Mutating a minibinder against a DUF4369 domain-containing protein

The target is a DUF4369 domain-containing protein from Bacteroidota.

Target sequence: MKSFFVFISLLISGIYHAQGECAFVKDTLTIPKENKIVNGEILQATLKNKNVIQLIKADDGKYYLKLVVSENLYFDHIDLLEIRSGKKSFYAKDTKQYALNKHTGYYVVELYKNYVGTLKEDGITSIVFNKAETLFTKQDCGQVKQIAKCFYDAISIKK

Starting binder: MSEVERLLAEILEIGRKAGFTGSVLFSTRPSDEAVDLMHELHAAETEEEQAAVLKKIKAKVLEFLEKGDKEVAAGYVKIANNFPLYIKANQ

Here is the predicted structure of the unmutated complex.
Amino acid sequence: MKSFFVFISLLISGIYHAQGECAFVKDTLTIPKENKIVNGEILQATLKNKNVIQLIKADDGKYYLKLVVSENLYFDHIDLLEIRSGKKSFYAKDTKQYALNKHTGYYVVELYKNYVGTLKEDGITSIVFNKAETLFTKQDCGQVKQIAKCFYDAISIKK
Amino acid sequence: MSEVERLLAEILEIGRKAGFTGSVLFSTRPSDEAVDLMHELHAAETEEEQAAVLKKIKAKVLEFLEKGDKEVAAGYVKIANNFPLYIKANQ
């Protein structure tokens, strides 16, 4: 029991310590508003509702937030997108959806180090699509905090 | 106190005197031009650049208050109110 239980405890601890690890994945993405394709290094949080948040460091020298929505929300054009992190809001105007299929699409918003710092501290509490607010659970908010911390540390270190 | 902190406090005080409470600011939808300045503010890499954008925001608040357009002015105050003050590890 002692050695087997210790092994299980160490394995569980290792799994928890690996969560939120900065495991950037390289991929190509389309920026709908600018009609361009960039190569990026991506950190991803998969949310409880199967939606996805990605933080992207792109080879154009910019940072992006990508929100993948599936089945539960369709807006081909957003006049004003609001990302709420605690009591602080970040806005993107004229946001276009890139459709992946008839049930899934994504939005891309330019992101800045200053707001990544806010996401690191408070995560995402909600997103407002024009006037429609979608609340994040505490778990989903926490996952955004984890990838934002990794992202913030990575973009704050020289090289 | 940094110039950025002073400018933020100045803008917020102007908003307070104009009646822009926390609830007014929270419910205010910023104009497209205010959103553009927010992006410029967040993109600024130095305190000098941040201060320059905050001076533009202050000028816009005063302009629209003088014009009597409180909703637009409140949108600019909101952008300043939402700007996070934080210190990076390598600053």

All structures and effects on binding described here are computed, not measured, and reflect how a predictive model judges each interface.

1. What happens with R29->S, in a loop of the binder? Predicted binding is about the same, so the starting design remains the baseline, the best so far. R29 rests against the target's L80, which the short serine only grazes. That contact appears to be dispensable here.

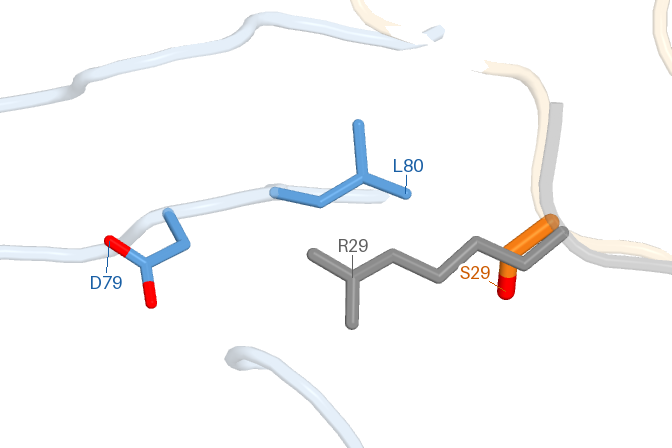
R29->S near the target's D79 and L80, with the old side chain in gray, the new one in orange and target residues in blue. These views use one predicted model apiece and draw its polar contacts as dashes; some don't hold up in repeat predictions, and the text doesn't count them.

2. What about S23->E, in helix 2? The calculation favors it, and it becomes the baseline. Neither serine nor glutamate keeps a steady contact with the target, so the contacts do not explain the gain. Glutamate suits a helix better than serine, and an indirect effect on the binder's fold is possible.

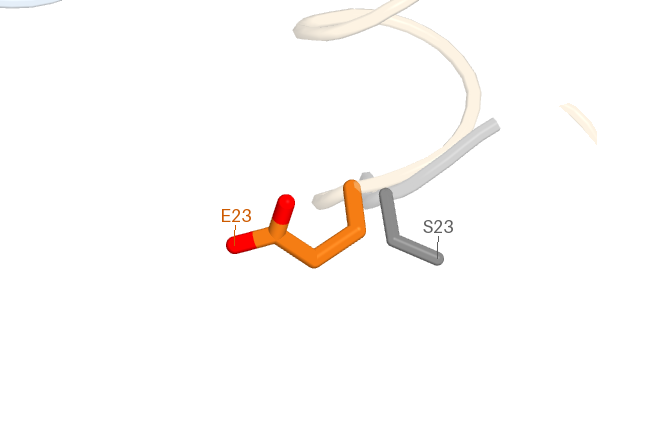
S23->E, with no target residue close enough to be drawn.

3. How does D36->S, in helix 3, compare? It is a poorer predicted binder and is dropped. D36 forms a salt bridge with K93 on a target strand, whereas serine offers only a hydrogen bond. The binder's R29 also ends up near the like-charged K131 of the target. A neutral partner seems to serve K93 less well than an acidic one.

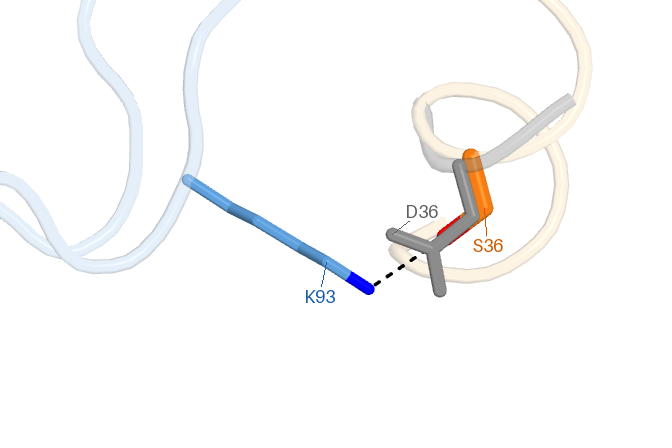
D36->S beside the target's K93.

4. What follows from combining H39->D, H42->Q, A59->R and Y86->Q? The variant is far less likely to bind, by the model, and is discarded. In the baseline, H39 lies against the target's F90 and Y112 and hydrogen-bonds to Y112 and the backbone of Y91. H42 touches the target's Y112 and Y115, Y86 engages its N114, and A59 has no lasting contact. The variant cannot be placed reliably, so its contacts are unknown. Stripping rings from an aromatic patch is a plausible cause, but no single mutation can be blamed.

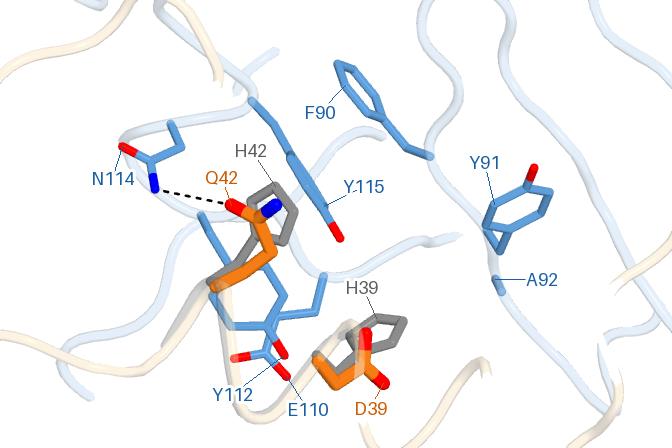
H42->Q and H39->D, with target residues including F90, Y91, Y112 and Y115.

5. Where do F26->M, T28->I, D32->I and K78->I leave the design? It ranks lower, and the baseline stands. F26 leans on the target's R84, while methionine only brushes R84 and K87. I78 still touches the target's Y91 but cannot make the lysine's hydrogen bond. I28 loses a faint contact with that tyrosine, and I32 stays against the target's K93. The losses at 26 and 78 may outweigh a new hydrogen bond from the binder's R29 to the target's L80 backbone.

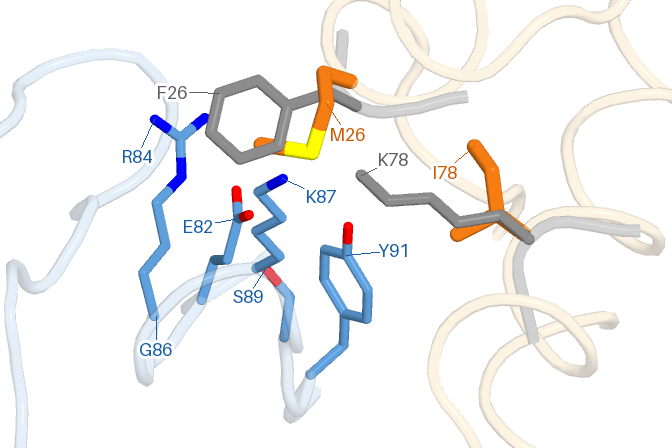
F26->M and K78->I, with target residues including E82, R84, K87 and Y91.

6. What do G22->E, S27->P, N81->Y and Y86->F do together? Predicted binding is much stronger, and all four enter the baseline. Where glycine had no steady contact, E22 forms a salt bridge with the target's K87. Y86, in helix 5, touched the target's N114 and hydrogen-bonded to its backbone. With the binder in a shifted pose, F86 nestles among the target's K88, F90, N114, Y115 and T118, a largely nonpolar setting that may suit a ring without a hydroxyl. P27 just reaches the target's R84, and Y81 gives up a backbone hydrogen bond to its K88. Elsewhere, the binder's M38, H42 and L85 gain contacts, while H39 and N82 lose some. E22 and F86 are attractive explanations, though neither is tested alone.

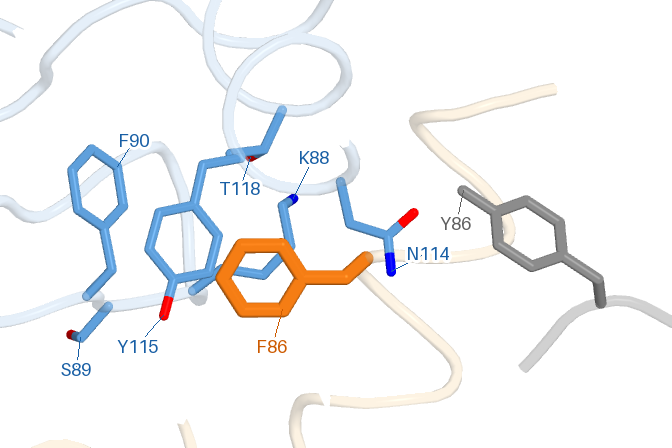
Y86->F among the target's K88, F90, N114, Y115 and T118, with the old binder laid onto the new pose.

7. What is the effect of V35->Y, in helix 3? The calculation strongly disfavors it, so valine stays. V35 sits against the target's Y91, and with tyrosine in its place the model finds no dependable binding arrangement. The likely inference is that this spot has room for a compact hydrophobic group but not a bulky ring.

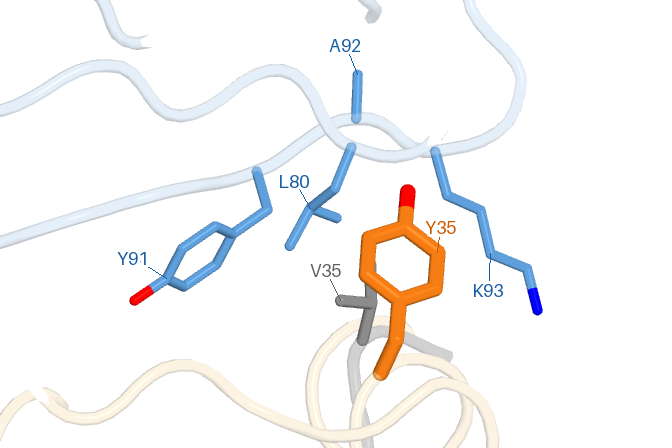
V35->Y near the target's L80, Y91, A92 and K93.

8. How do R29->E, P30->V, A43->S and F86->L fare? This is a far poorer predicted binder, and it is set aside. E29 trades contacts with the target's L80 and N130 for a salt bridge to its K131. V30 keeps proline's contact with the target's Y91, but S43 meets its Y112 more loosely than alanine did. The pose shifts, and L86 leaves the phenylalanine's site, merely grazing the target's Y152. That lost packing may matter most, although the other mutations cloud the comparison.

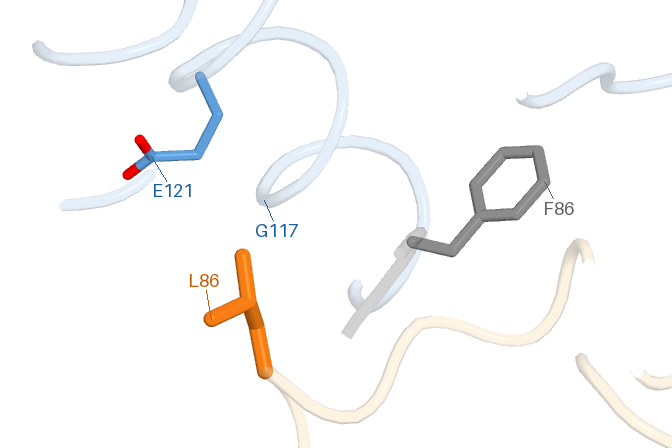
F86->L with the target's G117 and E121, and the old binder laid onto the new pose.

9. And E22->W, F26->Q, D32->E and F86->D? The variant ranks far lower and is not kept. W22 touches the target's K87 without a salt bridge, Q26 retains only a slight contact with its R84, and E32 remains against its K93. D86 holds none of the phenylalanine's contacts, as might be expected of a small, charged group replacing a hydrophobic ring. The binder's L85 and A89 also lose packing, which suggests a loosening along helix 5.

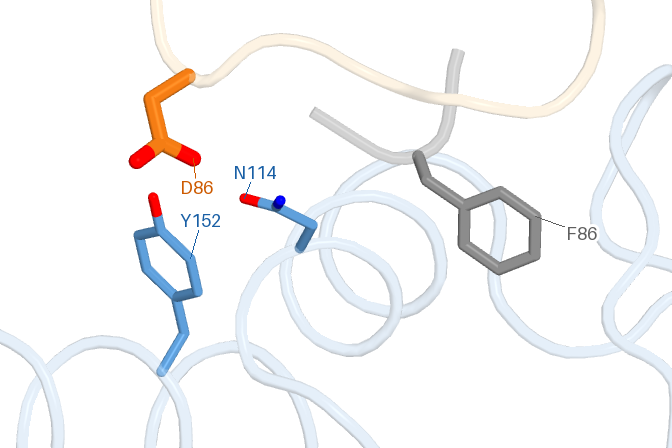
F86->D with the target's N114 and Y152, and the old binder laid onto the new pose.

10. What does F83->Y, in helix 5, change? The ranking is essentially level, and the baseline keeps phenylalanine. Either ring only skims the target's N114, so the added hydroxyl apparently has little to do.

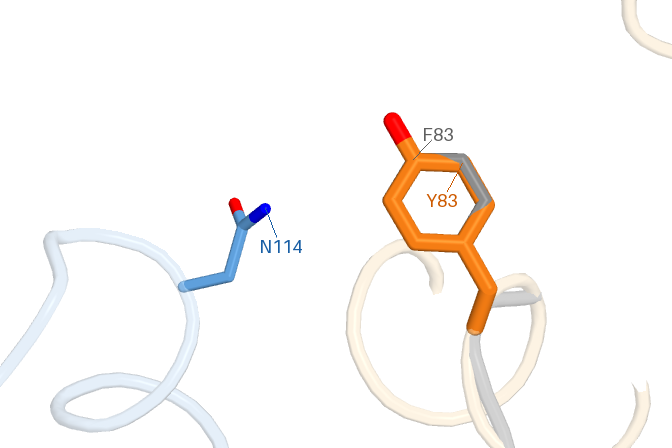
F83->Y near the target's N114.

11. What comes of E22->L, F26->Y, D32->N and H42->F? Predicted binding is much weaker, and none is retained. Y26 and N32 keep their predecessors' neighbors, but L22 cannot form the salt bridge with the target's K87. F42 lies against the target's Y112, N114 and Y115, yet lacks histidine's hydrogen bond to N114. The binder's M38, L85 and F86 also shed contacts. Packing alone may be a poor substitute for the polar interactions at 22 and 42.

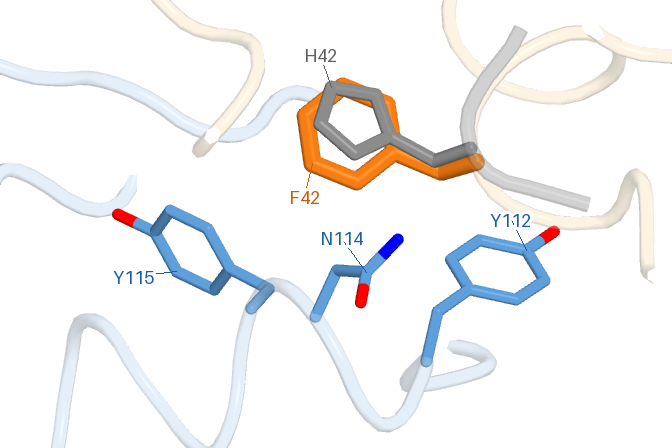
H42->F beside the target's Y112, N114 and Y115.

12. How does the model judge P27->D, T28->I, K78->M and L85->R? It considers the variant less likely to bind, so the baseline holds. K78 forms a salt bridge with the target's E82 and a hydrogen bond to its Y91, while methionine simply rests on Y91. D27 loses proline's light touch on the target's R84, and positions 28 and 85 keep similar contacts. The binder's E22 also lets go of the target's K87, and F26 of its R84. The missing lysine is a reasonable suspect, but it is not isolated here.

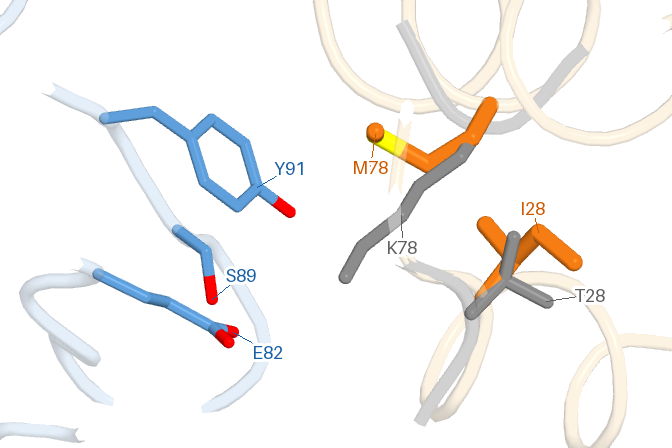
K78->M and T28->I near the target's E82, S89 and Y91.

13. What does K78->Y do on its own? It is heavily disfavored by the calculation, and lysine stays. Tyrosine lies against the target's Y91, but the hydrogen bond and the salt bridge to its E82 are gone. The binder's E22 and F26 again lose their hold on the target's K87 and R84, respectively. Together with the isoleucine and methionine variants, this suggests that the site needs a long, positive hydrogen-bond donor.

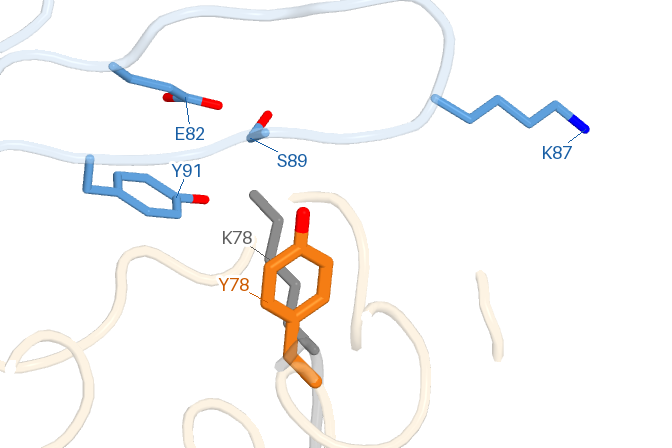
K78->Y with the target's E82, K87, S89 and Y91.

14. What about R29->D, I87->Q, A89->S and N90->T? The design ranks much lower and is not carried forward. D29 gains a salt bridge with the target's K131 but sits near its negatively charged E82. In the baseline, A89 fits against the target's T118 and E121, N90 hydrogen-bonds to its N114, and the two make backbone hydrogen bonds to its K120 and Y152, respectively. I87 lightly touches the target's N114. In the variant's shifted pose, Q87, S89 and T90 all lack steady contacts. Both charge repulsion and the release of this end of helix 5 could contribute.

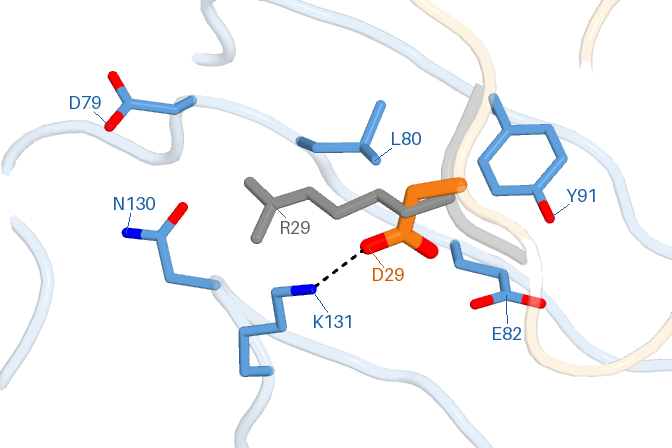
R29->D with target residues including L80, E82, N130 and K131.

15. Where do D32->I, M38->K, K78->Y and N82->Q lead? The variant is far less likely to bind, by the model, and is left behind. M38 lies among the target's F90, Y91 and Y115. Lysine keeps only Y91 of these and hydrogen-bonds to the target's S89 backbone. Q82 moves its hydrogen bond from that backbone to the backbone of the target's K87, and I32 still touches its K93. Y78 makes only glancing contacts. Since K78->Y alone already causes a large drop, the cost of the other mutations is uncertain.

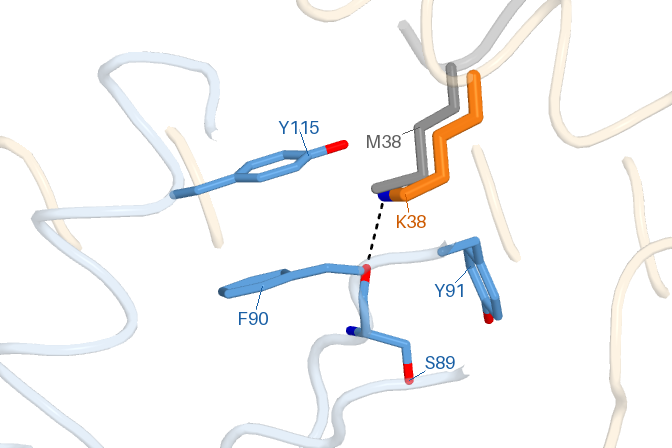
M38->K among the target's S89, F90, Y91 and Y115.

The best design is variant 6, a far better predicted binder than the start, with a confidently modelled interface. It carries G22->E, S23->E, S27->P, N81->Y and Y86->F.

Final binder: MSEVERLLAEILEIGRKAGFTEEVLFPTRPSDEAVDLMHELHAAETEEEQAAVLKKIKAKVLEFLEKGDKEVAAGYVKIAYNFPLFIKANQ

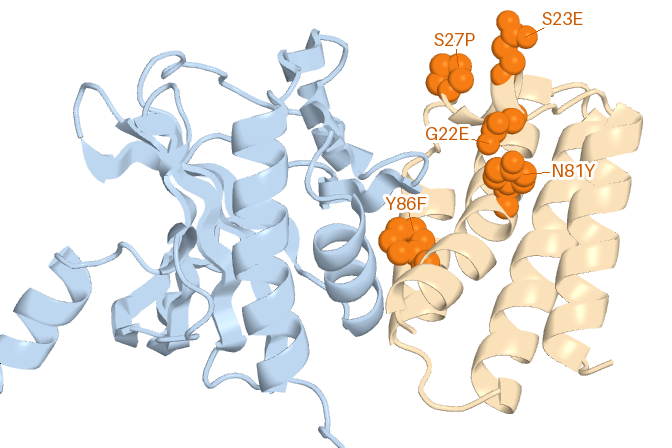
The whole final complex, with the target in pale blue, the binder in pale orange and side chains that differ from the start as orange spheres.

What, then, does this target want? The predictions favor a binder that covers its aromatic F90, Y91, Y112 and Y115 and pairs with the charges nearby. Single mutations give the clearest support for a compact hydrophobic residue at binder position 35 against the target's Y91, an acid at 36 for its K93, and lysine at 78 for its E82 and Y91. Glutamate at 23 is also favored, without a direct contact.

Evidence from combined mutations is less certain. It points to an acid at binder position 22 for the target's K87, phenylalanine at 26 against its R84, and phenylalanine at 86 between its F90 and the helix bearing Y115. It also supports keeping the binder's M38, H39 and H42 on the aromatic patch, and A89 and N90 against that helix. The binder tolerates serine at 29 and tyrosine at 83. The predictions argue against a bulky ring at 35, uncharged replacements at 36 or 78 and, more tentatively, giving up the ring at 86.